Mutating a minibinder against ribonuclease HII

The target is a bacterial ribonuclease HII, with this sequence: MIPKPDLTYEKELWSAYSLIAGMDEAGRGALAGPVCVGTVILPKNHPLLLEALSGVHDSKQLTPRKRSELVPIIKETVLAWGVGFASAEEIDLLGIVPATRLAANRALEALPQLPDYLLTDFRLELPELDVPQTAIVKGDQRSLSIACASILAKTARDTLMQELDVSYPEYGFASHKGYGTARHRRSIEKHGHSPVHRKTFKFHDADEDEE

The starting design is a 94-residue minibinder: GKARFIEALIALARQHSGEVRARIARFAVRVAMVPDGDSMVARIERLYEQAQRDLQNYYNEVAASPSGDSDLLRSIEEAKRAIERHYRAFVADS

Folding the sequences together gives this model.
């Protein structure tokens, strides 16, 4: 049984901090398309918050249909949310870690107010931001705010990959979302890189699925 | 006022289960986020109308299902009536 996220981290922090942003990324390991970061601030200390967001789970455990249904629920139930992207070109220019941080800063800029604490997925650290933060291993299985952020990031990125599939239909982006599946690798071998491919990534640098 | 309305919604959610409880809970959370002030009653009215539409849409989905779960349909109807009653009490106090 995969654990559901809860409010354990948030409740510990709510004694000292009011605006706690959960953050997670999508698309770090893909061969094409942007990296995306989602961020969510939950309303603190509501006794029904878990029930209100009861469908929220690790985004990899949810079907695409269920993720799509949860997006408006999350956006209408949380105190604030934001999404930010860094393009394949920015990834090639900066490297994946700085580009992911750029996407994270763009997500934070979308908030009406900067948070006073960050709860991030383990791989996402913002060391130049002067805000206290905790990185959590498997954060989307443990923190409700990270889980909400994960769903927003994944859905926003998947929508953009579907749009790119219209522009570059030869690669199968609607299906594999830019990850290094056998189909995607064959398409690159046949057609070369599109303008939205991460040209500095080699096949062994990319995940075959988004794990 | 608003605090009494929220307390009534929390109690109502606890009398229901599953997707009905979740929908009442979301309404209660959304009401709690509305700031006090001149627009509060209008904002809560819009949230109330949305909550009633969401429950009616869920009713219609269940009613169209081959199983036609009558206990669930009754639960949805009971939730809609109770929300309306508490909303009317909130308006009367405002």
């Amino acid at each position: 049984m995969i654990p559901k996220p809860d409010l354990t981290y948030e409740k510990e922090l709510w004694s000292a901090y009011s605006l706690i942003a959960g953050m997670d990324e999508a698309g770090r390991g893909a061969l094409a398309g942007p990296v995306c970061v989602g961020t969510v601030i939950l309303p603190k200390n509501h006794p029904l918050l878990l029930e209100a967001l009861s469908g929220v789970h690790d985004s990899k455990q949810l079907t695409p249909r269920k993720r799509s249904e949860l997006v408006p629920i999350i956006k209408e139930t949380v105190l604030a949310w934001g999404v930010g992207f860094a393009s394949a070109e920015e990834i090639d220019l900066l490297g994946i870690v700085p580009a992911t941080r750029l996407a994270a800063n763009r997500a934070l800029e979308a908030l009406p107010q900067l948070p006073d604490y960050l709860l991030t997925d383990f791989r996402l650290e913002l060391p130049e931001l002067d805000v206290p933060q905790t990185a959590i291993v498997k954060g989307d299985q443990r923190s409700l705010s990270i889980a909400c952020a994960s769903i927003l990031a994944k859905t926003a990125r998947d929508t953009l990959m579907q749009e790119l599939d219209v522009s570059y239909p030869e690669y199968g982006f609607a299906s594999h979302k830019g990850y290094g599946t056998a189909r995607h690798r064959r398409s690159i071998e046949k057609h070369g890189h599109s303008p939205v491919h991460r040209k500095t990534f080699k096949f062994h640098d990319a995940d075959e699925d988004e794990e | 006022g608003k605090a009494r309305f929220i307390e009534a919604l929390i109690a109502l959610a606890r009398q229901h289960s599953g997707e009905v409880r979740a929908r009442i809970a979301r309404f209660a959370v959304r009401v709690a986020m509305v700031p006090d002030g001149d627009s509060m009653v209008a904002r809560i009215e819009r949230l109330y109308e949305q909550a009633q539409r969401d429950l009616q849409n869920y009713y219609n989905e269940v009613a169209a299902s081959p199983s036609g779960d009558s206990d669930l349909l009754r639960s949805i109807e009971e939730a809609k009536r109770a929300i309306e009653r508490h909303y009317r009490a909130f308006v009367a106090d405002s």

All structures and outcomes described here are computed predictions, and none has been tested by experiment.

Problem: What happens when Arg30, in helix 2 of the binder, is mutated to His?

Solution: Computed binding goes down. Arg30 lies against the target's Glu76, forms a salt bridge with it, and hydrogen bonds to both its backbone and the target's Thr77. His30 still touches Glu76 and keeps the hydrogen bond to Thr77, against which it now also rests, but the salt bridge and the backbone bond are gone. Histidine is shorter and usually uncharged, so it is probably a poorer partner for this acidic spot. Elsewhere, the binder's Ile10, Ala13 and Met33 lose touch with the target's His46, Leu48 and Leu79, respectively. The starting design remains the running best.

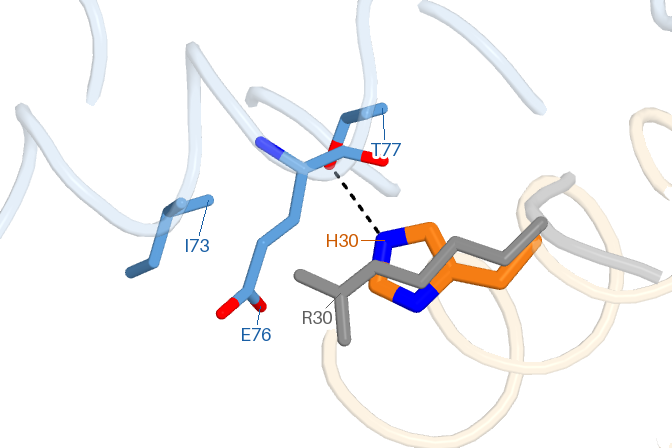
Arg30 to His beside the target's Ile73, Glu76 and Thr77, with the old side chain in gray, the new one in orange and target residues in blue. These views use one predicted model apiece and draw its polar contacts as dashes; the text goes by what most predictions agree on, which may be fewer bonds.

Problem: How does the binder fare with Ile10 to Val in helix 1, together with Arg81 to Ala in helix 4?

Solution: The pair is predicted to be beneficial. Ile10 rests on His46, Pro47 and Leu48 in a target loop. Valine, also branched and hydrophobic but one carbon smaller, keeps Pro47 and Leu48 and gives up His46. Position 81 has no lasting contact with the target as either arginine or alanine. The contacts offer no clear reason for the gain, and neither mutation can be credited alone. Both are carried forward in the new running best.

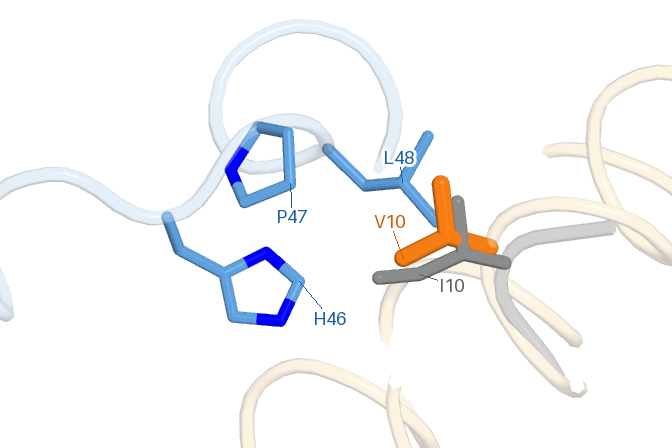
Ile10 to Val, with the target's His46, Pro47 and Leu48.

Problem: What is the effect of Ala32 to Gly in binder helix 2, combined with Asp38 to Pro in a binder loop?

Solution: The modelled interface deteriorates. Ala32 grazes the target's His46, and glycine, with no side chain, loses that touch. Residue 38 makes no regular contact with the target before or after. The binder's Val29 picks up the target's Leu48, yet the variant still falls behind. Glycine tends to loosen a helix and proline restricts the shape of a loop, so either could be responsible. Neither mutation is kept.

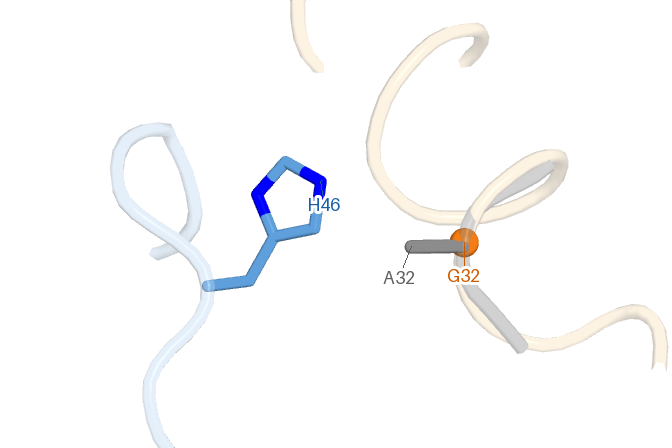
Ala32 to Gly, next to the target's His46.

Problem: What follows from mutating Met33 to Trp in helix 2 of the binder?

Solution: The result is a large predicted loss. Met33 nestles among the target's Pro43, Thr77, Val78 and Leu79, where a flexible, unbranched side chain can bend to fit. With tryptophan, the binder can no longer be placed on the target with any certainty, so there are no new contacts to describe. A likely explanation is that the broad, rigid ring is too much for this site. The running best keeps Met33.

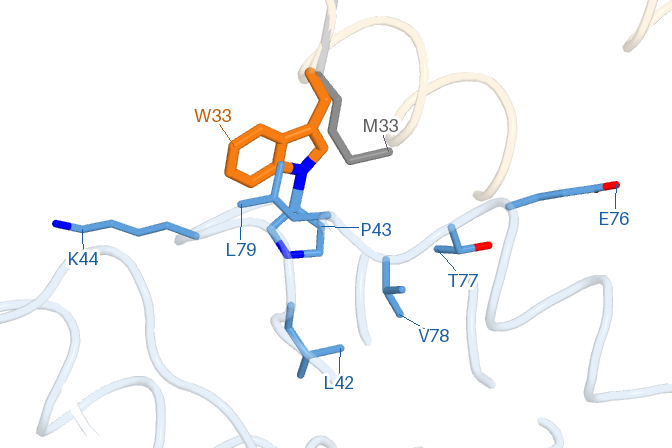
Met33 to Trp, among the target's Leu42, Pro43, Lys44, Glu76, Thr77, Val78 and Leu79.

Problem: How does a variant with Arg21 to Leu and Ala25 to Val, both in binder helix 2, compare with the running best?

Solution: Computed binding goes down sharply. In the running best, Arg21 lies along the target's Glu51, and Ala25 sits close against Leu48, Glu51 and Ala52. The variant has no reliable modelled position on the target. Leucine removes a positive charge beside an acidic residue, while valine adds branching where alanine may already fill the space, and it also suits helices less well. Either could explain the loss, and their effects cannot be separated. Both mutations are dropped.

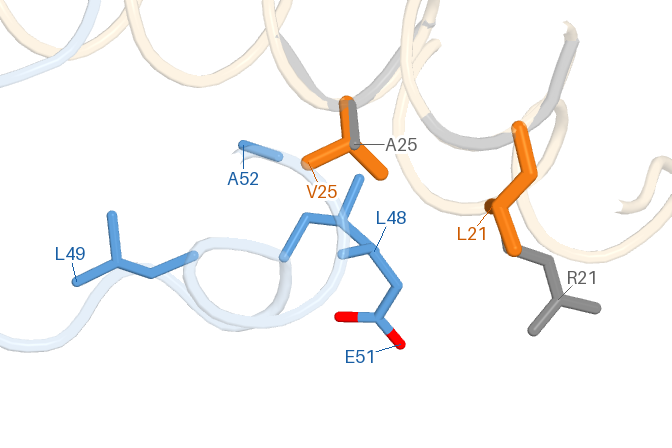
Arg21 to Leu and Ala25 to Val, laid onto the earlier design's pose, with the target's Leu48, Leu49, Glu51 and Ala52.

Problem: What does Ala13 to Arg do in helix 1 of the binder?

Solution: It is predicted to be strongly deleterious. Ala13 touches the target's Leu48. Arg13 keeps that contact and reaches on to Glu51, forming a salt bridge. The binder's Arg21 also gains a salt bridge with Glu51, and its Val29 meets Leu48. On the other side of the ledger, binder Val10 comes away from the target's Pro47, and binder Arg30 loses its hydrogen bond to Thr77. The long side chain may shift how the helices sit, though the contacts do not fully explain so large a drop. New salt bridges evidently do not guarantee a better prediction, and Ala13 stays.

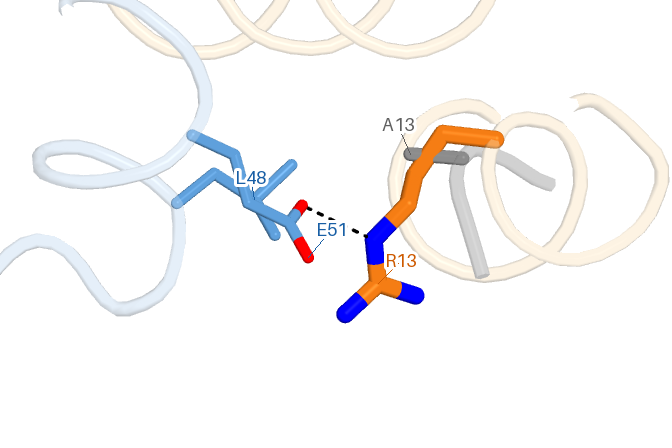
Ala13 to Arg, with the target's Leu48 and Glu51.

Problem: What comes of Ala11 to Val, also in binder helix 1?

Solution: The modelled interface improves. Neither alanine nor valine at this position makes lasting contact with the target, and the only difference in contacts is that the neighbouring Val10 lets go of the target's Pro47. That does not account for the gain. The larger side chain might alter packing within the binder, but this is conjecture. Val11 joins Val10 and Ala81 in the running best.

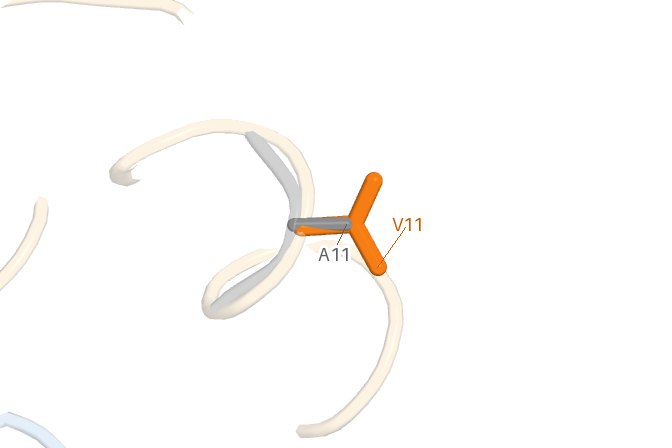
Ala11 to Val, with no target residue near enough to be drawn.

Problem: How does the design respond to Glu61 to Ala in binder helix 3?

Solution: The mutation is predicted to be neutral. Residue 61 lies away from the target in both forms, so removing its negative charge breaks no interaction across the interface. The running best retains Glu61.

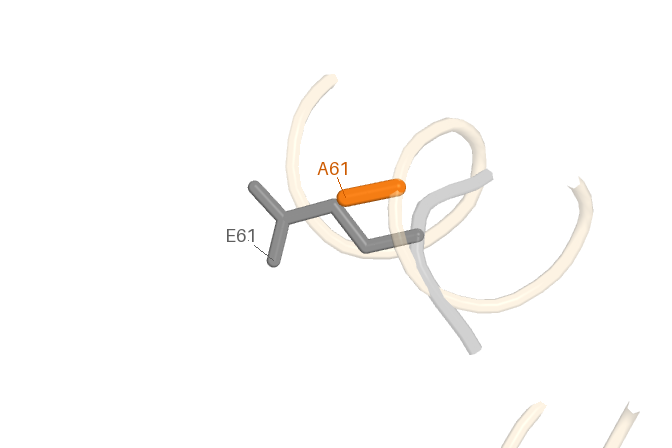
Glu61 to Ala, with no target residue within drawing range.

Problem: What happens with Ala32 to Ser in helix 2 of the binder?

Solution: Computed binding goes up. Like alanine, serine only brushes the target's His46. Its small hydroxyl group may suit a spot beside a polar histidine, but no new hydrogen bond to the target appears, so the cause remains uncertain. The earlier variant with glycine here did worse, which would fit a preference for a small side chain over none, although that variant also carried Pro38. Ser32 becomes part of the running best.

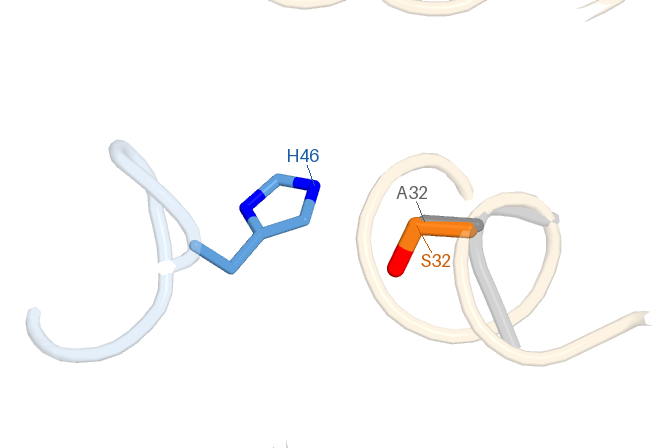
Ala32 to Ser, next to the target's His46.

Problem: What is the effect of Asn60 to Asp in binder helix 3?

Solution: Computed binding stays about level. The mutation replaces an amide with a negatively charged group of similar size, and neither engages the target. It is not carried forward.

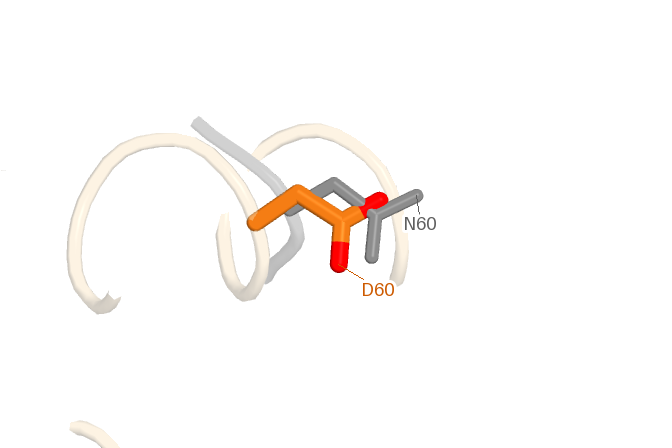
Asn60 to Asp, with no target residue close enough to show.

Problem: What if Asn60 to Asp is paired with Ala82 to Gly in binder helix 4?

Solution: There is no clear predicted gain or loss. Both positions stay off the interface. Since Asp60 alone is neutral, Gly82 appears to add little, despite glycine's tendency to weaken helices. The running best keeps Asn60 and Ala82.

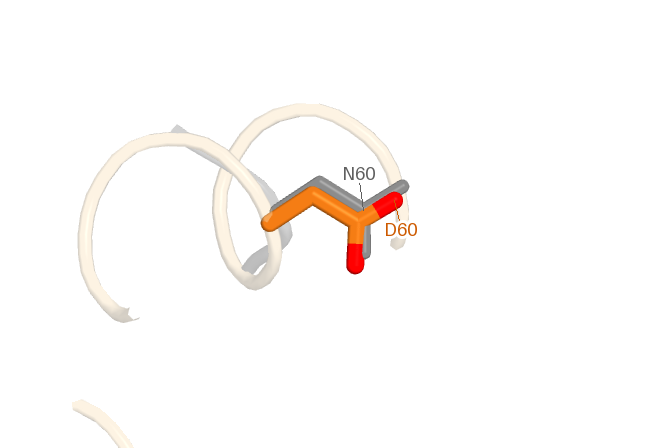
The Asn60 to Asp mutation of this pair, with no target residue near enough to appear.

Problem: How does Arg14 to Lys, in binder helix 1, affect the design?

Solution: The modelled interface is about as good as before. Arg14 skims the target's Pro47 and Leu48, whereas the shorter lysine keeps the positive charge but has no persistent contact. That glancing touch seems to contribute little. Arg14 is left in place.

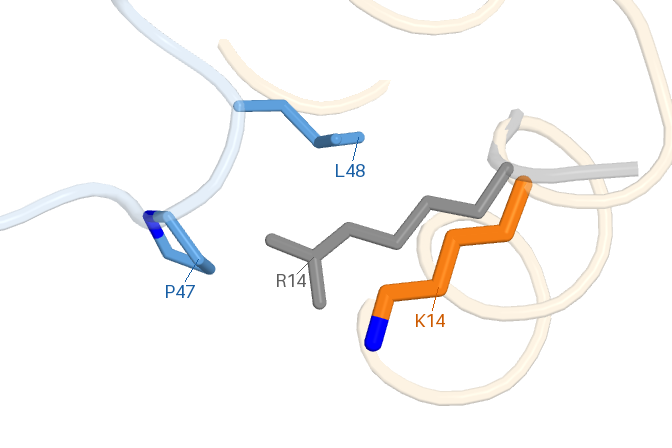
Arg14 to Lys, with the target's Pro47 and Leu48.

Problem: What results from His86 to Leu in helix 4 of the binder?

Solution: This variant is predicted to be neutral. Neither the polar histidine nor the hydrophobic leucine reaches the target. Elsewhere, binder Val29 gains contact with the target's Ala52 and binder Gln50 hydrogen bonds to its Glu76, both of which also occur in the starting design, but they bring no evident advantage. His86 is retained.

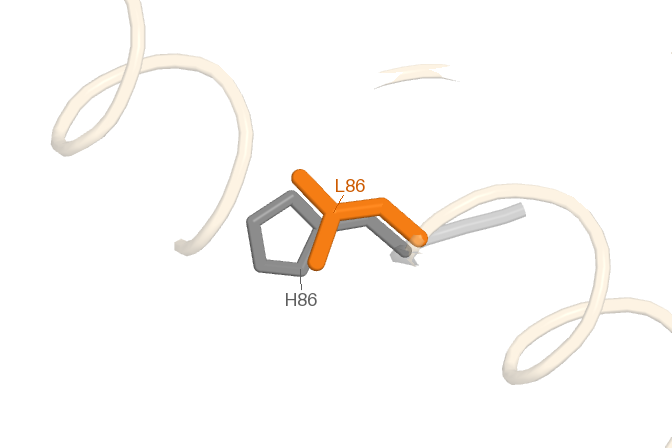
His86 to Leu, with no target residue in range to draw.

Problem: What does Asp36 to Glu do in a loop of the binder?

Solution: Computed binding hardly moves. The side chain keeps its negative charge and grows by one carbon, and it has no sustained contact with the target at either length. The running best is unchanged.

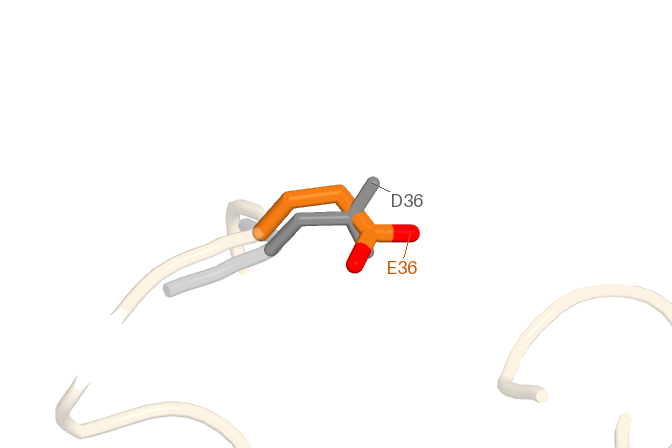
Asp36 to Glu, with no target residue close enough to include.

Problem: How does Glu61 to Ala in binder helix 3 fare now that the running best carries Ser32?

Solution: Once again it is predicted to be neutral. Position 61 remains clear of the target with either side chain, and the interface seems indifferent to its charge. The mutation is not adopted.

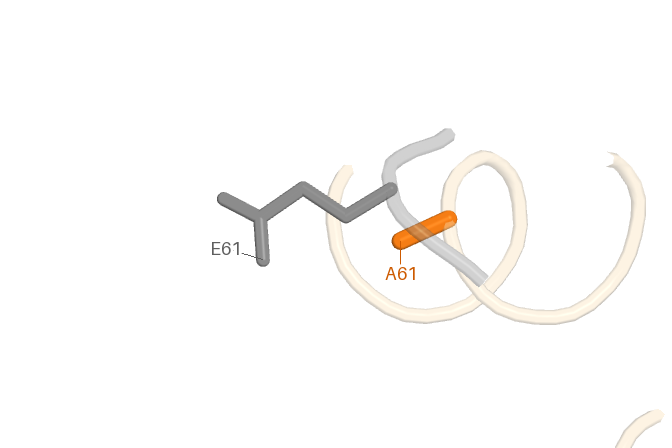
Glu61 to Ala, with no target residue near enough to be shown.

The best design overall carries Ile10 to Val, Ala11 to Val, Ala32 to Ser and Arg81 to Ala. It shows a large predicted gain over the starting design, and its interface is modelled with confidence.

Its sequence is: GKARFIEALVVLARQHSGEVRARIARFAVRVSMVPDGDSMVARIERLYEQAQRDLQNYYNEVAASPSGDSDLLRSIEEAKAAIERHYRAFVADS

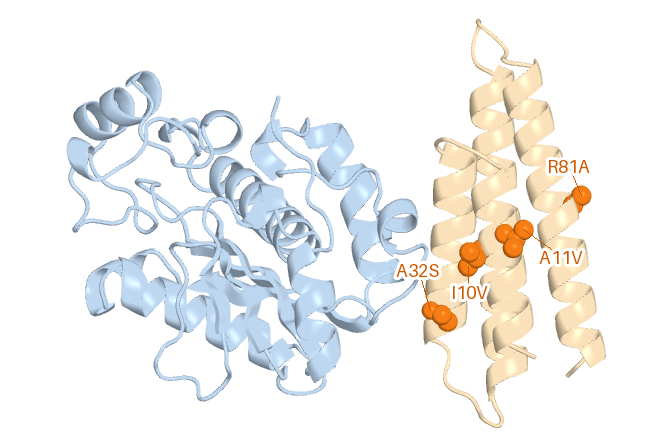
The whole final complex, with the target in pale blue, the binder in pale orange and the side chains that differ from the start as orange spheres.

The predictions favor a binder whose helix 2 carries most of the interface. Ala25 sits against the target's Leu48, Glu51 and Ala52, hydrophobic Val29 covers His46, Leu48, Leu49 and Thr77, and flexible Met33 fits among Pro43, Thr77, Val78 and Leu79. Long, positively charged side chains accompany these: Arg21 lies along the target's Glu51, Arg26 rests on Ala52 and Ile73, and Arg30 touches Glu76 and hydrogen bonds to its backbone, though the starting salt bridge is not seen in the final model. Helix 1 adds compact nonpolar residues, with Val10 on the target's Pro47 and Leu48, and Ala13 on Leu48. Serine at binder position 32 and valine at 11 are also favored, for reasons the contacts leave open.

The predictions argue most strongly against extra bulk at the close-fitting binder positions, namely Trp33 and Arg13, and against Leu21 combined with Val25. They also disfavor His30, and Gly32 together with Pro38. The mutations tried at binder positions 14, 36, 60, 61, 82 and 86 make little computed difference.